The target is a bacterial toxin, or possibly one domain of it: MLKILTSPEAENDLDEIWWYIAQDNPDSADKLLDEIEETSRKLARFINMGRSRDELHPGLKSFPVGMYLIFYMPICGGIEIVRVLHGMMDIDSFF

The starting binder is a nanobody of 122 residues: QVQLQESGGGLVQPGGSLRLSCAASGFTFSHHRMYWVRQAPEKGLEWVSTINADGSNTYYKDSVKGRFTVSRDNAKNTLYLQMNSLKPEDAAQYYCARLKRVFSRRLDGLYRGQGTQVTVSS

In silico complex, binder last:
Amino acid sequence: MLKILTSPEAENDLDEIWWYIAQDNPDSADKLLDEIEETSRKLARFINMGRSRDELHPGLKSFPVGMYLIFYMPICGGIEIVRVLHGMMDIDSFF
Amino acid sequence: QVQLQESGGGLVQPGGSLRLSCAASGFTFSHHRMYWVRQAPEKGLEWVSTINADGSNTYYKDSVKGRFTVSRDNAKNTLYLQMNSLKPEDAAQYYCARLKRVFSRRLDGLYRGQGTQVTVSS
Repeated sequence: MLKILTSPEAENDLDEIWWYIAQDNPDSADKLLDEIEETSRKLARFINMGRSRDELHPGLKSFPVGMYLIFYMPICGGIEIVRVLHGMMDIDSFF
Repeated sequence: QVQLQESGGGLVQPGGSLRLSCAASGFTFSHHRMYWVRQAPEKGLEWVSTINADGSNTYYKDSVKGRFTVSRDNAKNTLYLQMNSLKPEDAAQYYCARLKRVFSRRLDGLYRGQGTQVTVSS
């Protein structure tokens, strides 16, 4: 089975996203995290689906889910999710 | 099986302090990120604080930052929440929690105990 590891920072990103949305709409918060998980499984199988983000960090890739971007890197046997950030954020400041 | 037991709640006046504890068993506590969540009557679960496995990183909801401190003692399998400067809006049932899966925060997606009640009366 392909590995999907999640960095401590990415776990916090997921917490913040879920809790923020769930205050008003728990079903939408759950759905977004499901979509992020589904997309992460695809990225672990098809690592090059994402856009290269070498300008931020060597080997980094990104892929959109709704208004968010999954930032990930290849690892042995899968991927590591490094961050999950809203696309309107100043992305450079997180790397 | 995963077991979490919260304690330390009670009744305090606004501005008071409480220290919550959570005894963990049934899993390798030192390998897991741990959460404090709370629930006020007729409201959903609210994330309060998070601490990583070795205790080196802590995270707080903005409304409690500077007032609450999460910590852990991995030798005693115990999670703590020090709550200072308590406000009426902090009144809730407090749960210590561990995720079942990293991509889910659903109620059935958490291991948690029965909780401990914090009441703040003015």

The site is mostly helical, with a small contribution from strands. It mixes acidic target residues (E11, D15, D30, D34, E37) with hydrophobic ones (L14, W18, W19, L33, I36). The nanobody meets it with all three CDR loops and with W47 of its framework. Numbering is sequential along each chain and follows no antibody scheme.

All structures and binding outcomes here are computed, not measured. Each round makes substitutions in the working design, the best so far, and is judged against it.

## Round 1: positions 35 and 105

We begin with Y to H at position 35, in CDR1, and R to I at position 105, in CDR3. Y35 rests on target D15, while R105 forms a salt bridge with D15 and lies against target W18 and L33. There is reason to expect that the pair makes binding much weaker. No reliable pose emerges, so we keep the starting design. The lost salt bridge is a plausible cause, though the two effects cannot be separated.

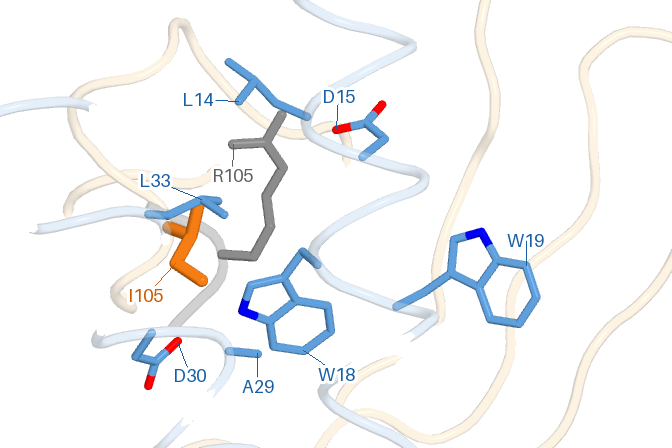
R to I at position 105 near target D15, W18 and L33, with the old side chain gray, the new one orange and target residues blue. Throughout, dashed lines are the polar contacts of just the one model drawn; some don't hold up in repeat predictions, and the text doesn't count them.

## Round 2: positions 33, 59 and 102

Next come R to N at position 33 (CDR1), Y to D at position 59 (CDR2) and V to S at position 102 (CDR3). On the target, R33 pairs with E11, Y59 touches N12, and V102 touches T6 and E11. In a word, the prediction is worse, and by a wide margin. The complex becomes uncertain, perhaps because removing a positive charge and adding a negative one suits an acidic surface poorly.

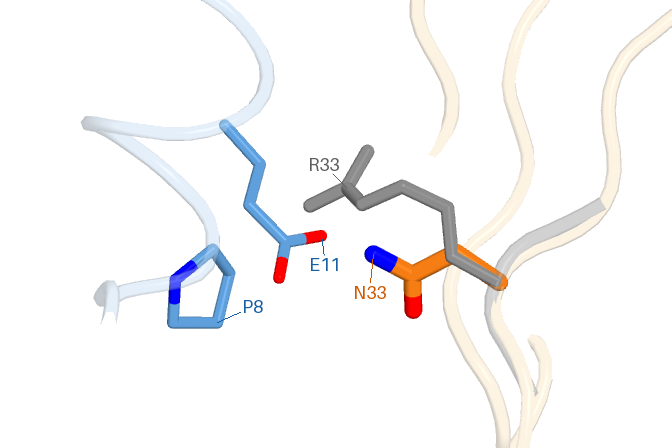
R to N at position 33, overlaid on the earlier pose, with target P8 and E11.

## Round 3: positions 102 and 103

V to S at position 102 now accompanies F to Y at position 103. V102 sits against target T6 and E11, and F103 among target L14, I36, E37 and I81. Our calculations predict far weaker binding. They give no dependable structure, but I suspect that two new hydroxyls are hard to accommodate around a largely hydrophobic patch.

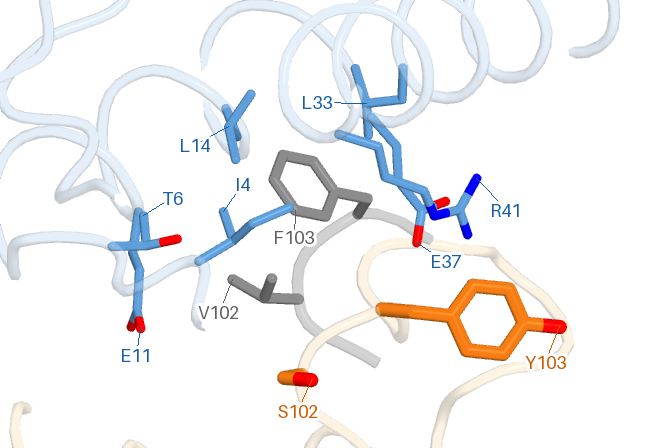
F to Y at position 103 and V to S at position 102, overlaid on the earlier pose, with target T6, E11, L14 and E37.

## Round 4: positions 59, 104 and 105

This round combines Y to V at position 59, S to Y at position 104 and R to F at position 105. Y59 touches target N12, S104 grazes target L33, and R105 bridges to target D15. Applied to the working design, the set strongly disfavors predicted binding. The nanobody cannot be placed with confidence, and either lost contacts or added bulk in CDR3 could be responsible.

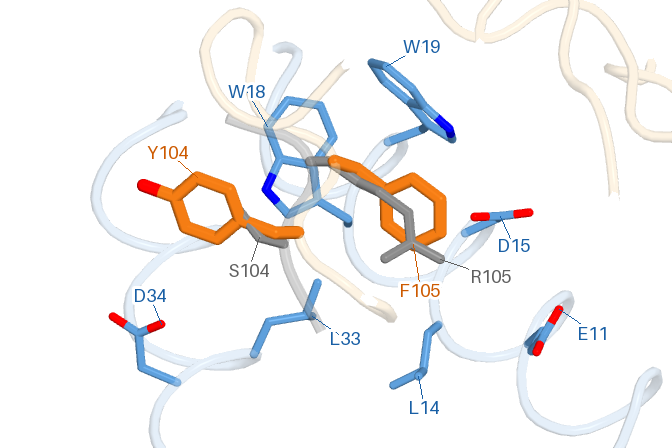
R to F at position 105 and S to Y at position 104, overlaid on the earlier pose, with target D15, W18 and L33.

## Round 5: position 105

R to L at position 105 isolates the arginine that contacts target D15, W18 and L33. Here modelled binding suffers badly, leaving no trustworthy pose. Leucine is hydrophobic but shorter and uncharged, which suggests that arginine's reach and charge matter.

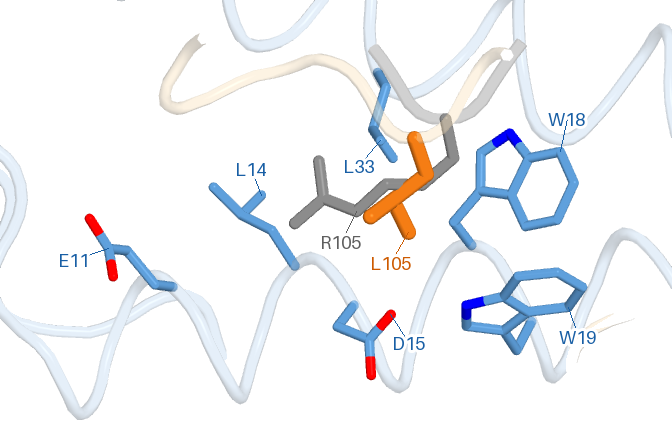
R to L at position 105, with target D15, W18 and L33.

## Round 6: positions 33, 59 and 103

The substitutions are R to L at position 33, Y to S at position 59 and F to H at position 103. The old residues meet target E11, N12 and the patch around L14 and I36, respectively. We have reason to expect much weaker binding. The pose is unresolved; a polar histidine in the hydrophobic patch is one of several possible causes.

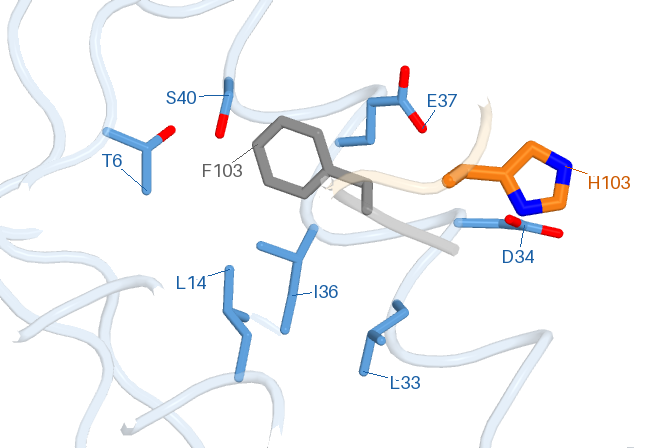
F to H at position 103, with target L14, I36 and E37.

## Round 7: valine at 103

F to V at position 103 replaces only the ring lodged among target L14, I36, E37 and I81. My summary of the prediction is far worse. No convincing complex forms, probably because valine is too short to fill the ring's space.

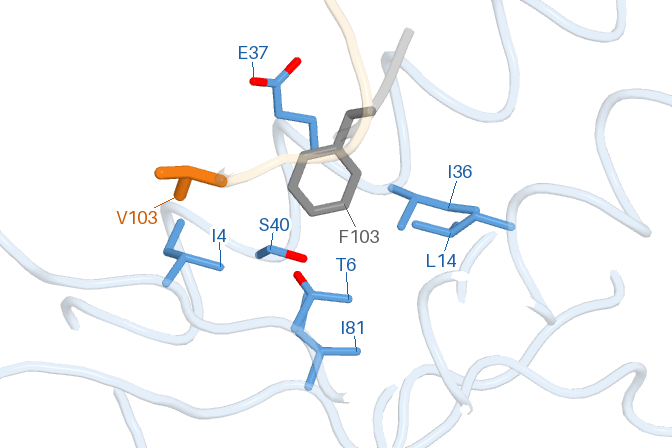
F to V at position 103, overlaid on the earlier pose, with target L14, I36 and I81.

## Round 8: methionine at 103

F to M at position 103 offers the same target patch a flexible side chain. In our screen, this is predicted to weaken binding greatly. The placement is again unreliable, and hydrophobic character alone seems insufficient.

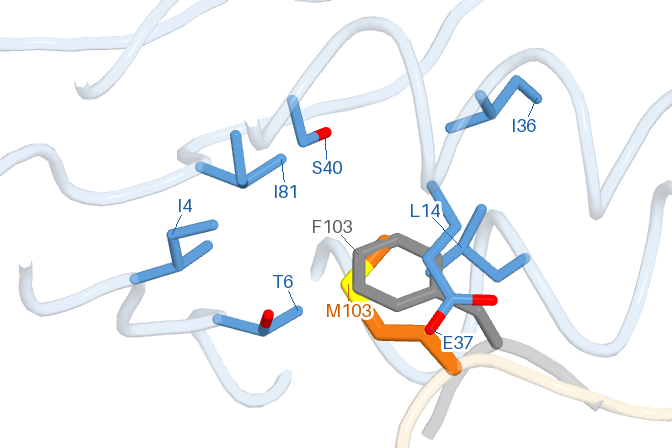
F to M at position 103, with target I4, L14, I36 and I81.

## Round 9: proline at 103

F to P at position 103 exchanges the aromatic ring on target L14 and I36 for a small one closed onto the backbone. In the working design, this heavily disfavors computed binding. There is no firm pose to inspect, but proline probably leaves a gap and may also distort CDR3.

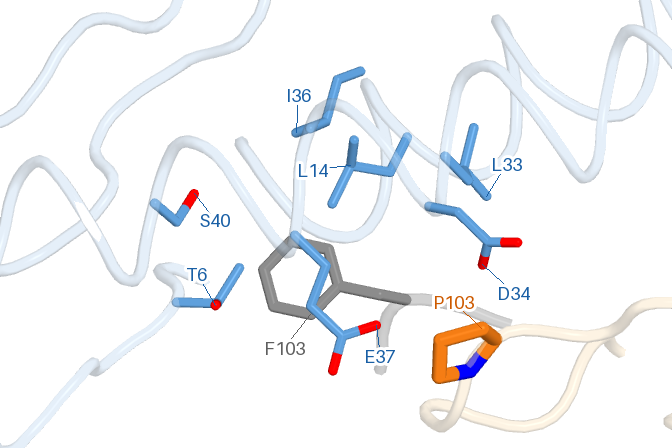
F to P at position 103, with target L14, I36 and E37.

## Round 10: position 101

R to N at position 101 replaces a CDR3 arginine that forms a salt bridge with target E37 and lies near target R41. With this change, predicted binding improves, and N101 joins the working design. It hydrogen bonds to E37, plausibly keeping a useful contact while relieving repulsion from R41. Elsewhere, binder R33 loses its hold on target E11.

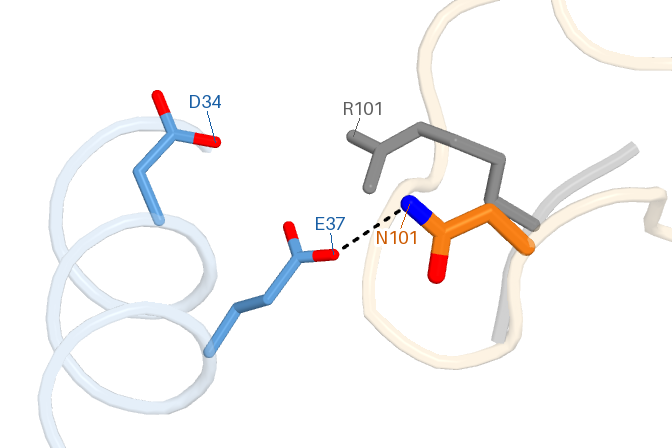
R to N at position 101, with target D34 and E37.

## Round 11: positions 105 and 106

R to Y at position 105 comes with R to I at position 106. R105 pairs with target D15, while R106 lies on target D30 and pairs with D34. The expectation is much weaker binding. No credible pose remains, probably because both salt bridges are removed at once.

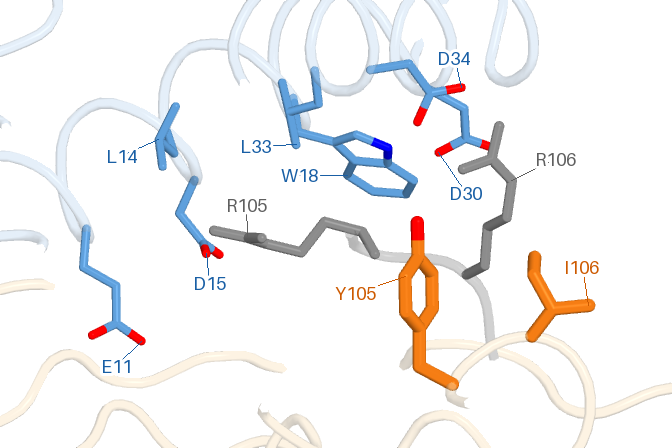
R to Y at position 105 and R to I at position 106, overlaid on the earlier pose, with target D15, D30 and D34.

## Round 12: positions 31 and 109

H to R at position 31 (CDR1) and G to S at position 109 (CDR3) alter residues with no consistent target contact. In a word, the prediction is better, and both are carried forward. Neither new residue touches the target steadily, so the contacts do not explain the gain.

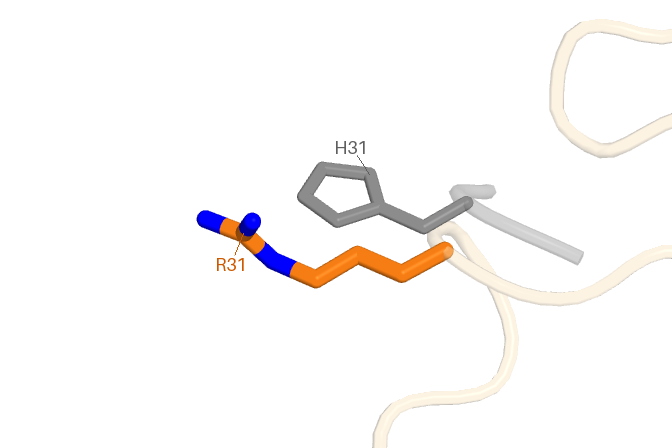
H to R at position 31, with no target residue near enough to draw.

## Round 13: position 102

V to S at position 102 is now made alone, where valine only brushes target T6, E11 and L14. The calculation predicts weaker binding, so valine stays. Serine hydrogen bonds to E11, but binder N57 and Y59 lose contact with target N12 and D15, respectively. The new bond may not repay those losses.

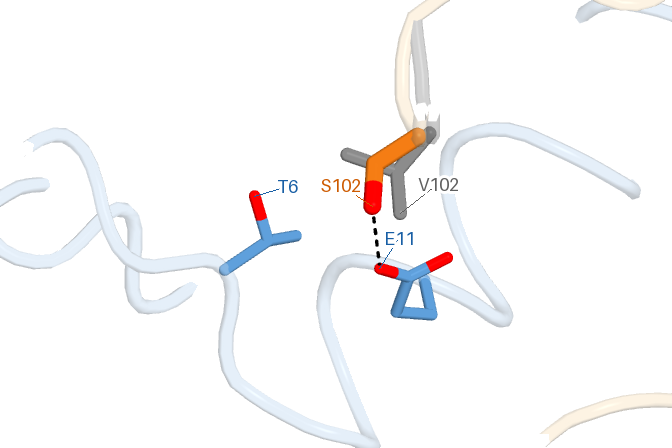
V to S at position 102, with target T6 and E11.

## Round 14: phenylalanine at 52

N to F at position 52 enlarges a CDR2 residue that just reaches target N12. Applied to the working design, it disfavors predicted binding. F52 rests on N12, and binder R33 and V102 gain contacts with target E11. However, binder R33, T50 and N57 lose their packing against target D15, W19 and N12, respectively, so the ring may be displacing its neighbours.

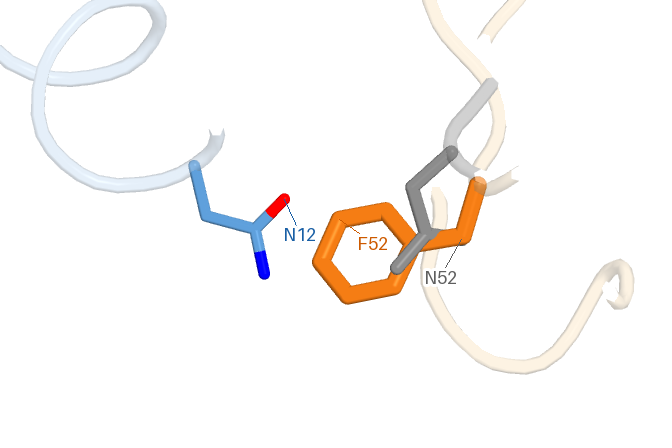
N to F at position 52, with target N12.

## Round 15: position 105

R to F at position 105, this time alone, replaces the arginine on target D15, W18 and L33. On this substitution, modelled binding suffers. The ring touches all three but cannot form the salt bridge, consistent with a need for charge here. Binder R33 also shifts from target N12 toward E11, and binder Y35 and N57 lose contacts.

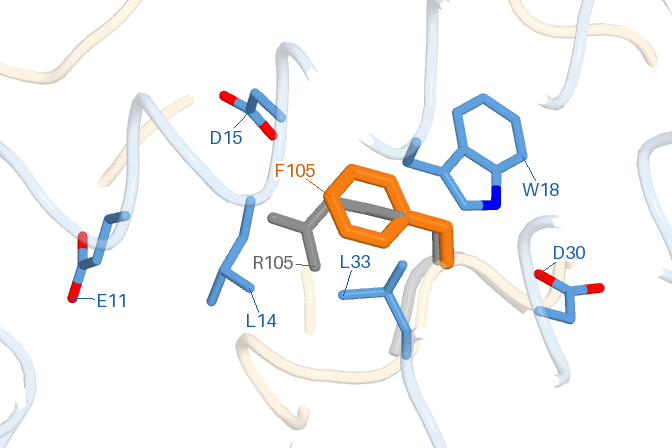
R to F at position 105, with target D15, W18 and L33.

## Round 16: arginine at 52

N to R at position 52 revisits the asparagine that skims target N12. There is reason to expect weaker binding. R52 finds a salt bridge with target E9 and binder V102 settles on target E11, but binder N57 and Y59 come off target N12 and D15. As with phenylalanine, bulk here seems to disturb CDR2.

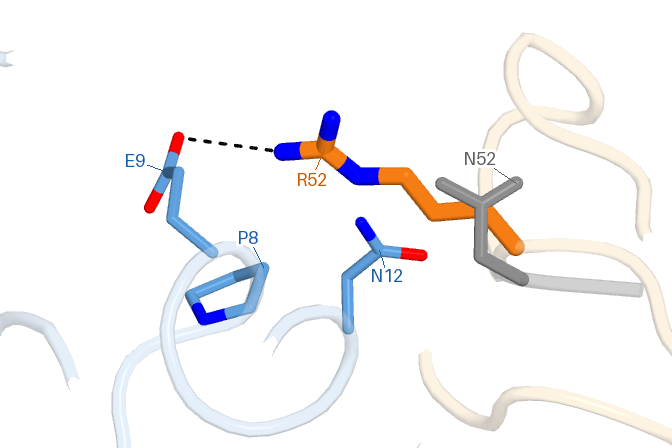
N to R at position 52, with target P8, E9 and N12.

## Round 17: position 33

R to H at position 33 shortens a residue that by now hydrogen bonds to target N12 and forms a salt bridge with D15. My one word for the prediction is better, and H33 is kept. Histidine lies against target E11 and N12 and hydrogen bonds to N12 and D15. Binder N57 leaves N12, but binder T50 gains a hydrogen bond to target W19, and the backbones of binder Y60 and D62 bond to target Q23. The shorter side chain may let this face seat more closely.

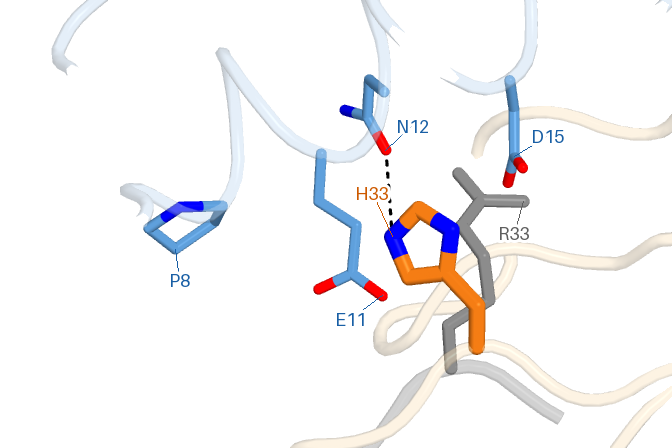
R to H at position 33, with target E11, N12 and D15.

## Round 18: positions 33, 52 and 102

Here we have H to G at position 33, N to S at position 52 and V to S at position 102. On the target, H33 contacts E11, N12 and D15, N52 hydrogen bonds to N12, and V102 rests on E11. Our screen predicts stronger binding, and all three are kept.

The G33 backbone and S102 both hydrogen bond to target E11, S102 touches target T6, and S52 touches N12. Binder R31 reaches target P8 and binder N57 and Y59 engage N12, although the bonds to target Q23 and the Y59 contact with D15 go. Since S102 alone is unfavorable in round 13, its effect may depend on smaller neighbours, or the other substitutions may outweigh it.

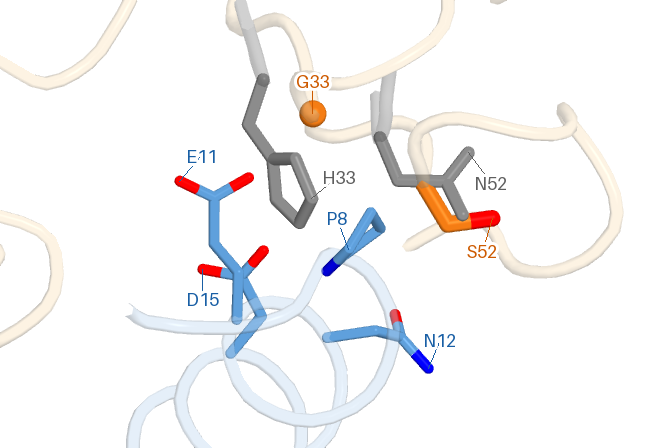
H to G at position 33 and N to S at position 52, with target P8, E11, N12 and D15.

## What the target wants

The round 18 design is the best overall, with a confidently modelled interface and far better predicted binding than the start. It carries R31, G33, S52, N101, S102 and S109.

Its sequence is: QVQLQESGGGLVQPGGSLRLSCAASGFTFSRHGMYWVRQAPEKGLEWVSTISADGSNTYYKDSVKGRFTVSRDNAKNTLYLQMNSLKPEDAAQYYCARLKNSFSRRLDSLYRGQGTQVTVSS

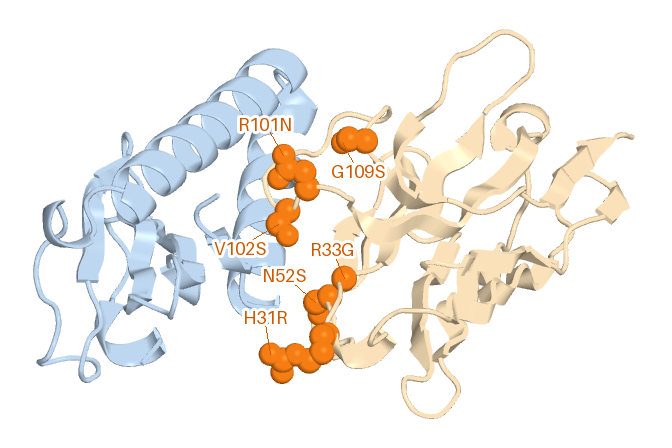
The final complex, with the target pale blue, the binder pale orange and side chains that differ from the start as orange spheres.

The predictions favor an interface anchored by CDR3. They call for phenylalanine at 103, against target L14 and I36, where valine, methionine and proline each cost a great deal. They prefer arginine at 105, which both pairs with target D15 and lies along W18 and L33, to leucine or phenylalanine. Binder R106 adds a salt bridge to target D34, though it is never changed alone. At 101, near target R41, neutral asparagine is favored over arginine.

Around target E11 and N12, the predictions favor small residues at binder positions 33, 52 and 102, taken as a set. Binder Y35, W47, T50 and Y59 cover the helix from target N12 to W19, although their individual contributions are untested. The changes predicted to be worth avoiding are losing the phenyl ring at 103, removing the charge at 105 and adding bulk at 52.